The target is an MmcQ/YjbR family DNA-binding protein from Bacteroidota. Its binding site spreads across strands and loops, mixing methionines and aromatic rings with positively charged side chains.

Target sequence: MSPAETLYHQIAAELPDAVESKMFGAKCLKAPNGKALAMYWKDCMVFKLTGDAAAAALSLDGAQVFTPMDNRPMNGWILVPFDYAERWKGLAEEALAYVRQIEK

The starting design, an 84-residue minibinder: SSEEIRRLVDQIMDVQMRIYRVEKGPNGSEEELERLVRELFELLERLEEASGDPKQFEKGLEFLADLHEGEANYEEFVESVPNQ

The two are predicted to dock like this:
């Protein structure tokens, strides 16, 4: 298991109220309301973010809007490479707080 | 058309259930999973074209991502897609 995947599972275990699940064949984390807040993707993590948190994440070198299929960016989902793994837990906490406030 | 949208949603939900089964299998094939996910995305593209809503691909992905594990809610998905 890579260091990135190990850290992902550690964050998942430490993140309050979040549960490990799957989406589109990838590991993900879901809030209690069923909204996905983060994914594990090819040694990176992808976070559902908005506002200042999204802008801050995108400023990191190598971060980008998640684009799993060519020409199809998933707005609001920010891929953050393992080079910034020290930021992953904080980003997961922000993503959890955000998606818990999303209604319907 | 409404008929085309219902047909595409049916196909999407069928592929989603196949993805679920591969994910739950004892040694789920990554090759098969990648093929199914690609098929899922291609169907979502066709659904967007049929719906006339340029945001339908993103909306469809979000709907599928929010499904409870193993749940298939065909009626809810169909109702979420705009009709001409």
């Amino acid at each position: 298991m890579s260091p990135a995947e190990t850290l992902y599972h550690q964050i998942a275990a430490e993140l309050p109220d979040a549960v490990e699940s799957k989406m589109f064949g990838a590991k993900c984390l879901k809030a209690p309301n069923g909204k996905a807040l983060a994914m594990y993707w090819k040694d990176c993590m992808v976070f559902k973010l908005t506002g200042d948190a999204a802008a801050a994440a995108l400023s990191l070198d190598g971060a980008q809007v998640f684009t799993p299929m060519d020409n199809r960016p998933m707005n609001g989902w920010i891929l953050v490479p393992f080079d910034y793994a020290e930021r992953w837990k904080g980003l997961a906490e922000e993503a959890l707080a955000y998606v818990r406030q999303i209604e319907k | 058309s409404s008929e085309e949208i219902r047909r595409l949603v049916d196909q999407i939900m069928d592929v989603q259930m196949r993805i679920y089964r591969v994910e739950k299998g004892p040694n789920g094939s990554e090759e098969e999973l990648e093929r199914l996910v690609r098929e899922l995305f291609e169907l979502l593209e066709r659904l967007e074209e049929a719906s006339g809503d340029p945001k339908q691909f993103e909306k469809g992905l979000e709907f599928l991502a929010d499904l409870h594990e193993g749940e298939a809610n065909y009626e809810e998905f169909v109702e979420s897609v705009p009709n001409q």

The binder's second and third helices cover target Phe24, Met69 and Met74, while its acidic residues meet target Lys35, Lys48 and Arg72. All structures and binding outcomes here are computed, not measured. Each variant mutates the best binder so far, called the baseline, and residues belong to the binder unless marked as the target's.

The first variant puts valine in place of Leu40, glutamine in place of Glu45 and asparagine in place of Asp66. The leucine touches target Phe24, and the acids pair with target Arg72 and Lys35, respectively. Does this strengthen the binder's hold?

Result: No, predicted binding gets weaker, and no reliable pose emerges. Neutralizing two salt bridges may be responsible, though the smaller valine could contribute.

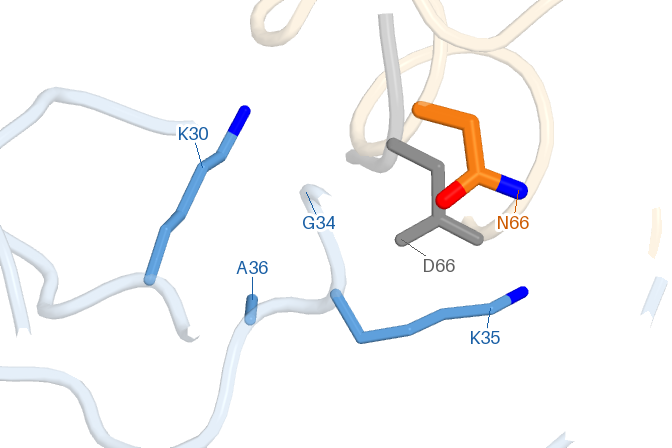
Asparagine (orange) in place of Asp66 (gray), overlaid on the baseline pose near target Lys30, Lys35 and Ala36 (blue). Throughout, dashed lines are the polar contacts of just the one model drawn; the discussion ignores those that don't recur across predictions.

Leu33 rests against target Gly25, while Glu45 contacts target Met69 and Arg72. True or false: isoleucine in place of Leu33 and alanine in place of Glu45 would cost some binding.

Result: False; predicted binding rises greatly, and this becomes the baseline. Ile33 only grazes target Gly25, but Ala45 sits against target Met69 and Arg72, and Glu49 now pairs with that arginine. A smaller residue at 45 may let the target loop settle closer, although neither mutation is tested alone.

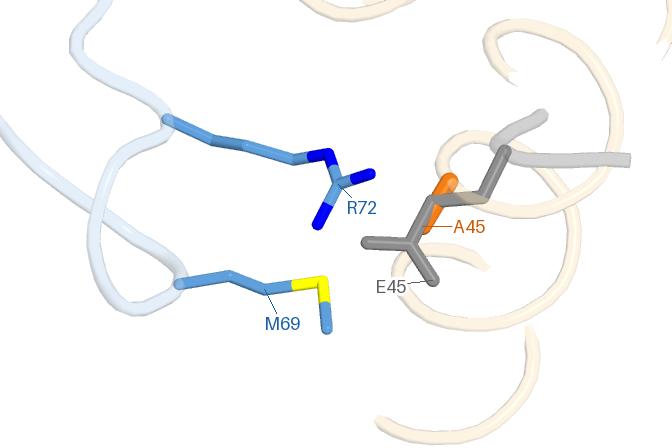
Alanine in place of Glu45, beside target Met69 and Arg72.

Next come phenylalanine in place of Leu40, histidine in place of Glu42 and proline in place of Glu48. The first two positions brush target Phe24 and Met69, and Glu48 pairs with target Arg72. Would a colleague be right to expect poorer binding?

Result: Yes, predicted binding is far poorer, and the binder cannot be placed with confidence. Proline lacks the backbone hydrogen a helix needs, so it may disrupt the second helix.

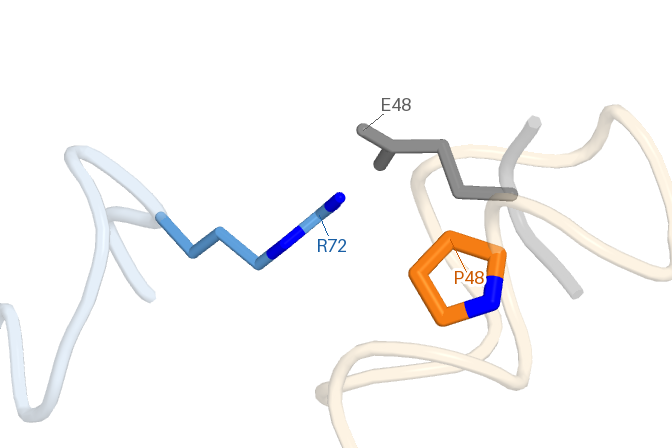
Proline in place of Glu48, near target Arg72.

Val37 leans on target Phe24, and Glu49 forms a salt bridge with target Arg72. What's the likely effect of phenylalanine in place of Val37 and glutamine in place of Glu49?

Result: A large predicted loss. Phe37 reaches target Phe24, Trp41 and Pro68, but Gln49 makes no lasting contact, and Phe41 leaves target Phe24. The new ring may displace its neighbors just as a useful charge disappears.

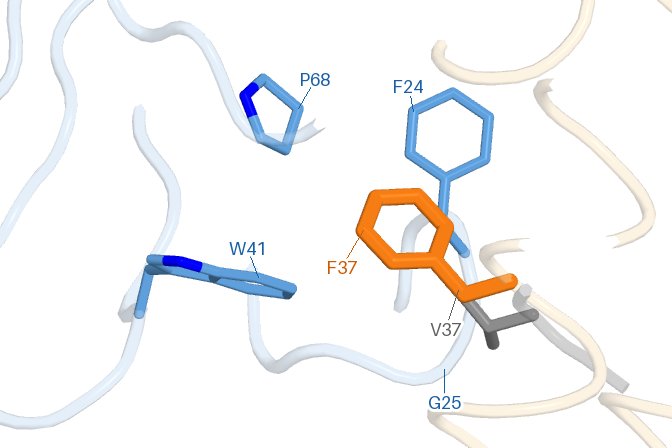
Phenylalanine in place of Val37, among target Phe24, Trp41 and Pro68.

Ala45 lies against target Met69 and Arg72, and Leu61 against target Phe24 and Met74. What's the verdict on tryptophan in place of Ala45 and serine in place of Leu61?

Result: Unfavorable, with much weaker modelled binding. Trp45 keeps the same partners, Ser61 trades target Met74 for Met23, and the binder shifts, separating Glu49 from target Arg72. Adding bulk at one spot while removing it at another probably upsets the fit.

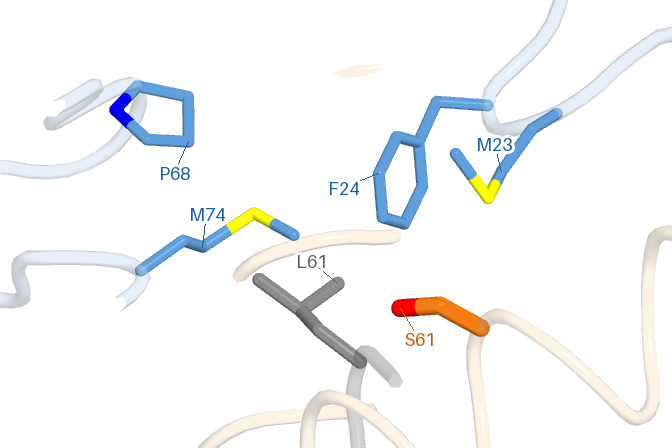
Serine in place of Leu61, near target Met23, Phe24 and Met74.

Glu62 bonds with target Lys48 and Trp77, while Ala65 touches target Met23 and makes a backbone hydrogen bond to target Lys30. Do aspartate in place of Glu62 and tyrosine in place of Ala65 tighten the grip?

Result: No, computed binding falls sharply. Tyr65 reaches target Met23, Phe24, Met39 and Trp77, but Asp62 loses both polar bonds. The acid may be too short, and the ring too bulky for this close approach.

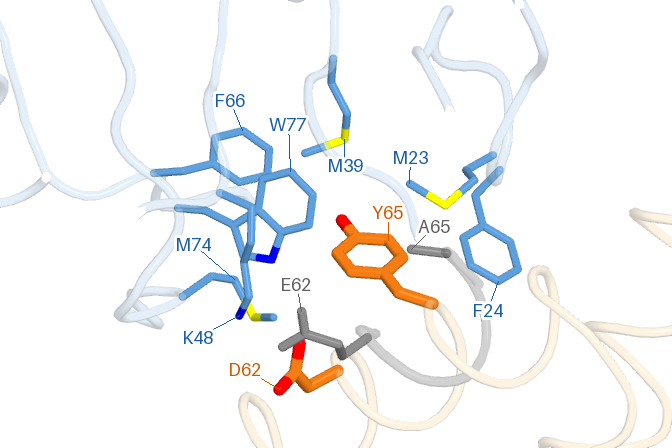
Tyrosine in place of Ala65 and aspartate in place of Glu62, near target Met23, Lys48 and Trp77.

Val37 contacts target Phe24, Ala45 meets target Met69 and Arg72, and Asp66 bonds with target Lys35 and the backbone of target Ala36. True or false: isoleucine in place of Val37, glutamate in place of Ala45 and glycine in place of Asp66 would cost binding.

Result: True, the predicted loss is large, leaving no dependable pose. Glycine removes a charge and may loosen the helix, while glutamate may bring back crowding at 45.

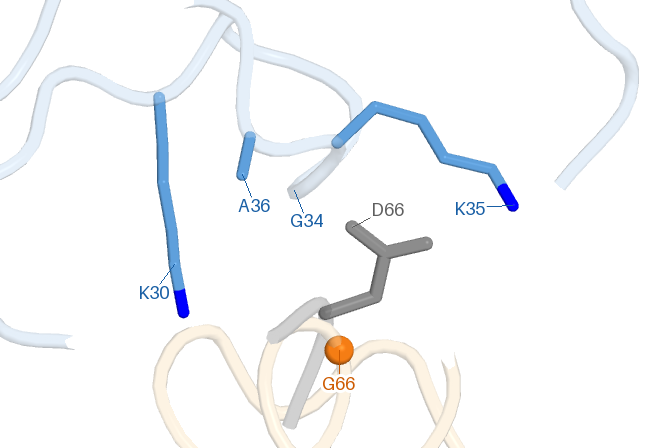
Glycine in place of Asp66, overlaid on the baseline pose near target Lys35 and Ala36.

Glu48 and Glu49 both pair with target Arg72. Is it true that a variant with asparagine in place of Glu48 and aspartate in place of Glu49 binds more poorly?

Result: No, it is predicted to bind far more strongly, and both mutations are kept. Asp49 holds the salt bridge while Asn48 only skims the arginine. One short acid may suit this partner better than two flexible, mutually repelling ones.

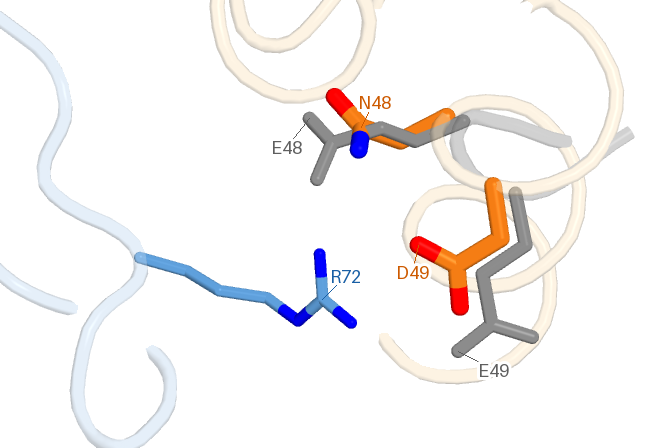
Aspartate in place of Glu49 and asparagine in place of Glu48, beside target Arg72.

Asn48 lightly touches target Arg72, and Asn83, in the tail, has no regular partner. What should we expect from glutamate in place of Asn48 and serine in place of Asn83?

Result: A steep drop in predicted binding. Glu48 regains its salt bridge, Ser83 stays uninvolved, and Glu23 loses its bridge to target Lys22. Position 48 is the likelier cause, suggesting that a second acid beside target Arg72 is unhelpful.

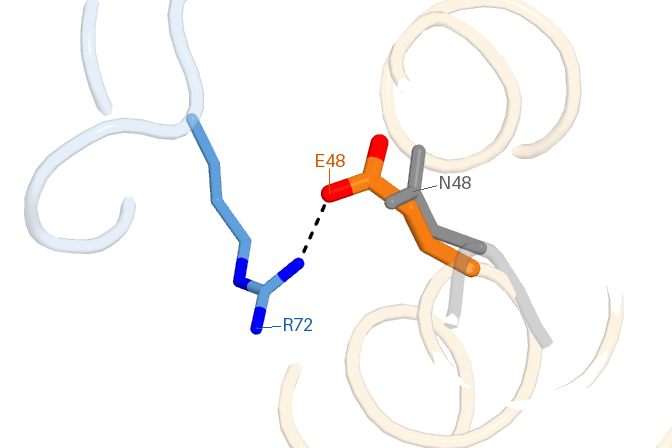
Glutamate in place of Asn48, beside target Arg72.

Phe41 nestles among target Phe24, Trp41, Pro68 and Met69, while Leu61 touches target Phe24 and Met74. What's the verdict on glutamine in place of Phe41 and methionine in place of Leu61?

Result: Unfavorable, with far weaker computed binding. Met61 adds target Pro68, but Gln41 retains only target Met69. Taking the ring out of this hydrophobic patch is the probable cost.

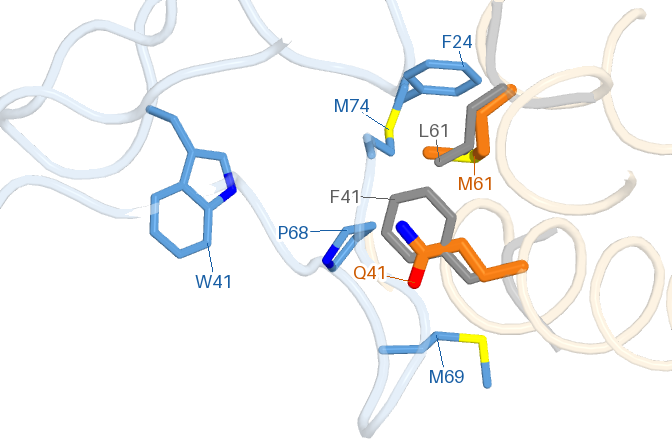
Methionine in place of Leu61 and glutamine in place of Phe41, near target Phe24, Pro68 and Met69.

Glu23 pairs with target Lys22, and Glu58 hydrogen-bonds to target Asn75. Do leucine in place of Glu23 and aspartate in place of Glu58 strengthen binding?

Result: No, predicted binding weakens greatly, and the binder's placement becomes uncertain. Leucine cannot form a salt bridge, and aspartate may fit its site poorly, but their effects cannot be separated.

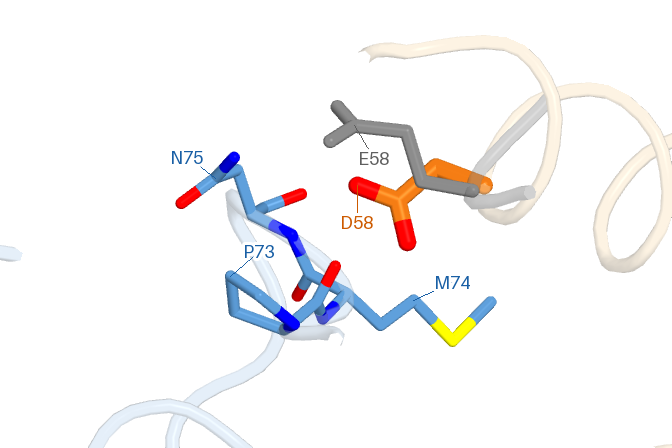
Aspartate in place of Glu58, overlaid on the baseline pose near target Pro73, Met74 and Asn75.

Glu42 hardly reaches target Met69, whereas Glu62 engages target Lys48, Met74 and Trp77. True or false: serine in place of Glu42 and valine in place of Glu62 would sacrifice some binding.

Result: True, modelled binding declines. Ser42 remains marginal, and Val62 merely brushes target Met74. As with aspartate earlier, the loss suggests that position 62 needs both charge and reach.

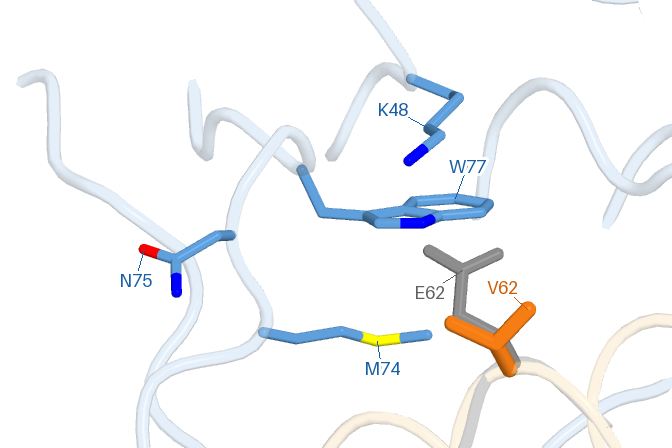
Valine in place of Glu62, near target Lys48, Met74 and Trp77.

Now take lysine in place of Phe41, glutamine in place of Glu42 and methionine in place of Leu61. Phe41 and Leu61 cover the patch around target Phe24, and Glu42 grazes target Met69. Is a colleague who expects weaker binding correct?

Result: Yes, predicted binding is weaker. Lys41 touches target Pro68 and Met69 and bonds to the proline's backbone, but misses target Phe24 and Trp41. Gln42 changes little, and Met61 again adds target Pro68. A hydrogen bond apparently cannot replace the ring's packing.

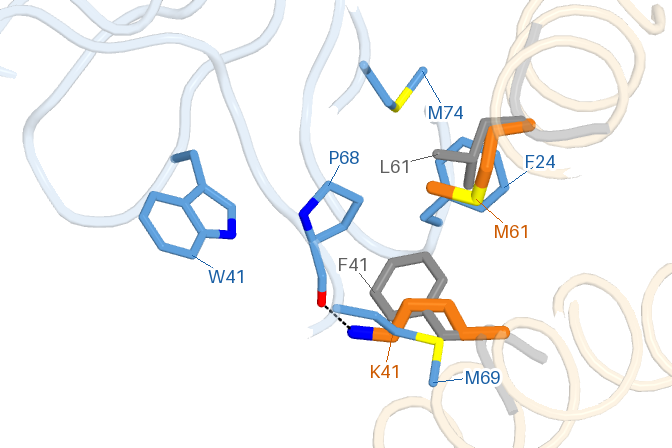
Lysine in place of Phe41 and methionine in place of Leu61, near target Phe24, Trp41 and Pro68.

Glu23 and Asp49 form salt bridges with target Lys22 and Arg72, respectively. What's the likely effect of tyrosine in place of Glu23 and glutamate in place of Asp49?

Result: A large loss in computed binding. Tyr23 touches the lysine without pairing with its charge, while Glu49 keeps its bridge. The missing charge at 23, the longer acid at 49 or both could be responsible.

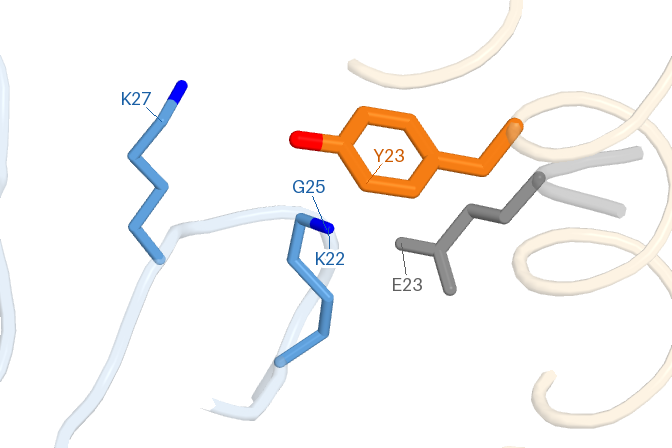
Tyrosine in place of Glu23, near target Lys22, Gly25 and Lys27.

Val37 and Leu61 both press on target Phe24, and Leu61 also meets target Met74. What's the verdict on glutamine in place of Val37 and tyrosine in place of Leu61?

Result: Unfavorable, with much weaker predicted binding. Gln37 and Tyr61 hydrogen-bond to the target backbone at Phe24 and Asn75, but Glu58 loses its hold on target Asn75. Burying polar groups in this oily patch may cost more than the new bonds return.

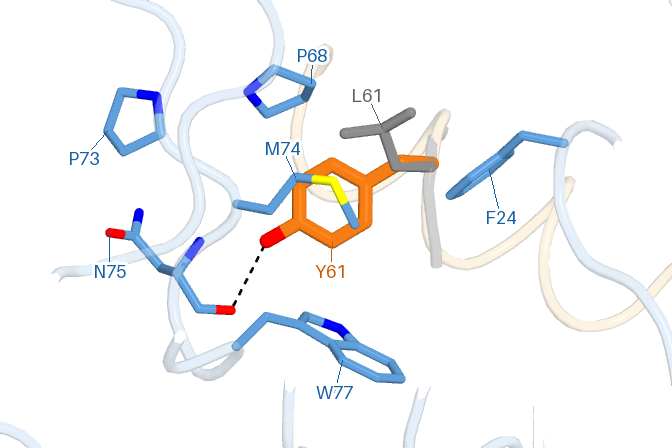
Tyrosine in place of Leu61, among target Phe24, Met74, Asn75 and Trp77.

Glu58 bonds to target Asn75, Leu61 touches target Phe24 and Met74, and Glu69, in a loop, has no stable contact. Do serine in place of Glu58, methionine in place of Leu61 and proline in place of Glu69 improve the hold?

Result: Yes, predicted binding strengthens, and all three join the baseline. Ser58 bonds to the backbone of target Asn75, Met61 keeps leucine's partners, and Pro69 skims target Ser21 and Lys30. Leu40, Leu64 and Ala65 close onto target Phe24, suggesting a snugger fit that cannot be credited to any single mutation.

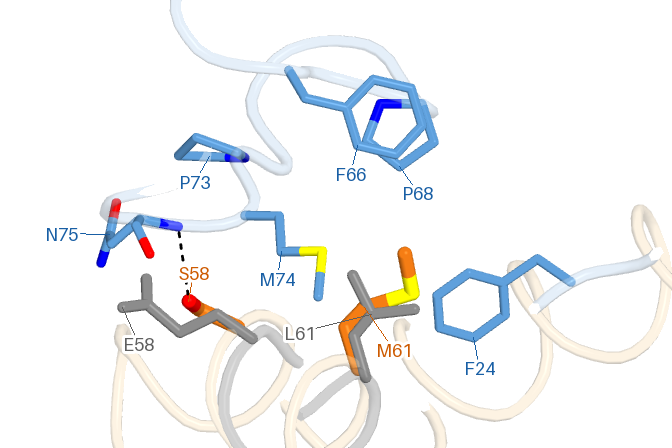
Methionine in place of Leu61 and serine in place of Glu58, near target Phe24, Met74 and Asn75.

Phe41, Met61 and Ala65 all touch target Phe24, among other partners. True or false: tryptophan in place of Phe41, with phenylalanine in place of both Met61 and Ala65, would cost binding.

Result: True, modelled binding drops heavily. Phe61 keeps its partners and Phe65 gains several, but the new tryptophan holds only target Pro68, and Ser58 leaves target Asn75. Three larger side chains probably overfill the interface.

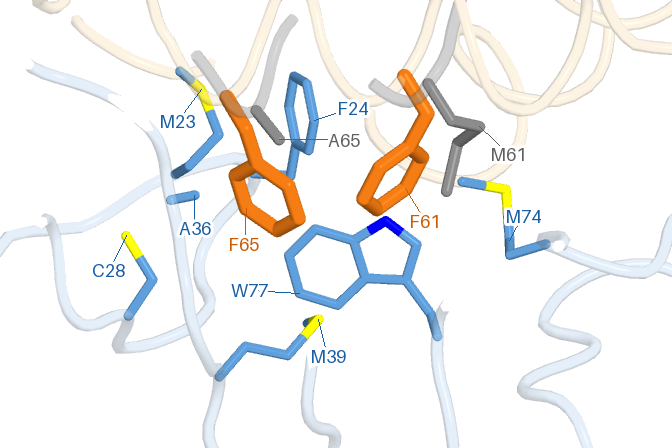
Phenylalanine in place of both Ala65 and Met61, near target Met23, Phe24, Met74 and Trp77.

Phe41 spans target Phe24, Trp41, Pro68 and Met69, and Ser58 bonds to target Asn75. Is it true that tyrosine in place of Phe41 and proline in place of Ser58 make a poorer binder?

Result: Yes, predicted binding is far weaker, with no trustworthy pose to explain it. Tyrosine may bury a hydroxyl among hydrophobic groups, while proline removes serine's hydroxyl and may strain the third helix.

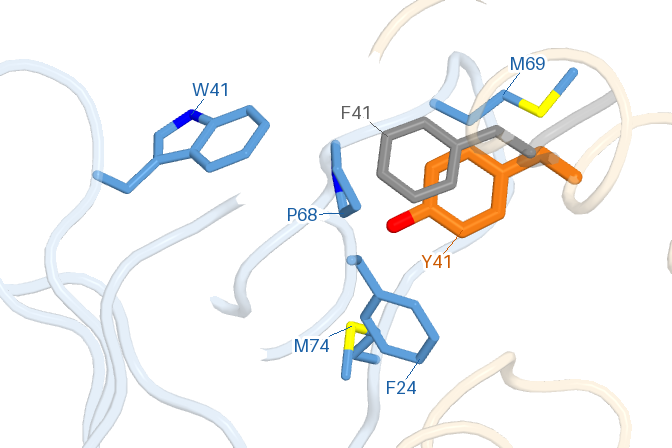
Tyrosine in place of Phe41, near target Phe24, Trp41, Pro68 and Met69.

The best design carries Ile33, Ala45, Asn48, Asp49, Ser58, Met61 and Pro69. It has a confidently modelled interface and is predicted to bind far better than the start.

Final sequence: SSEEIRRLVDQIMDVQMRIYRVEKGPNGSEEEIERLVRELFELLARLNDASGDPKQFSKGMEFLADLHPGEANYEEFVESVPNQ

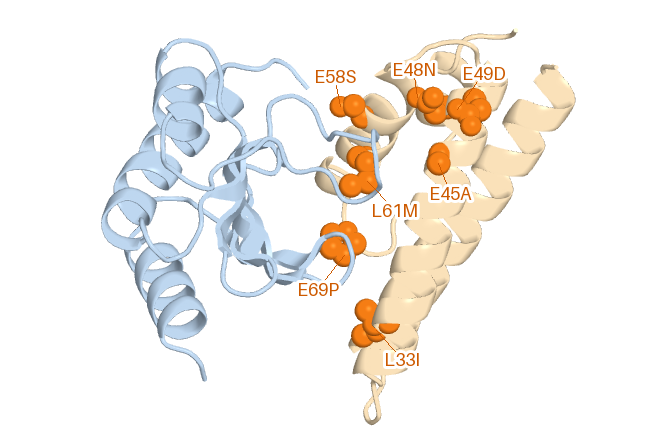
The final complex, with the target pale blue, the binder pale orange and side chains that differ from the start as orange spheres.

The predictions favor a closely fitted hydrophobic center around target Phe24, built from the binder's Val37, Leu40, Phe41, Leu64 and methionine or leucine at 61. They prefer small alanines at 45 and 65, where the helices approach target Met69 and Met23.

Around that center, they favor one acid for each of four target charges: Glu23 for target Lys22, Asp49 for target Arg72, Glu62 for target Lys48 and Asp66 for target Lys35. Neutral Asn48 and a hydrogen bond from position 58 to target Asn75 complete the rim.

Because the mutations come in groups, these preferences remain inferences. The predictions argue against removing those salt bridges, doubling the acids at target Arg72, putting proline or glycine in the contact helices, and placing polar groups or oversized rings in the center, even when they add contacts.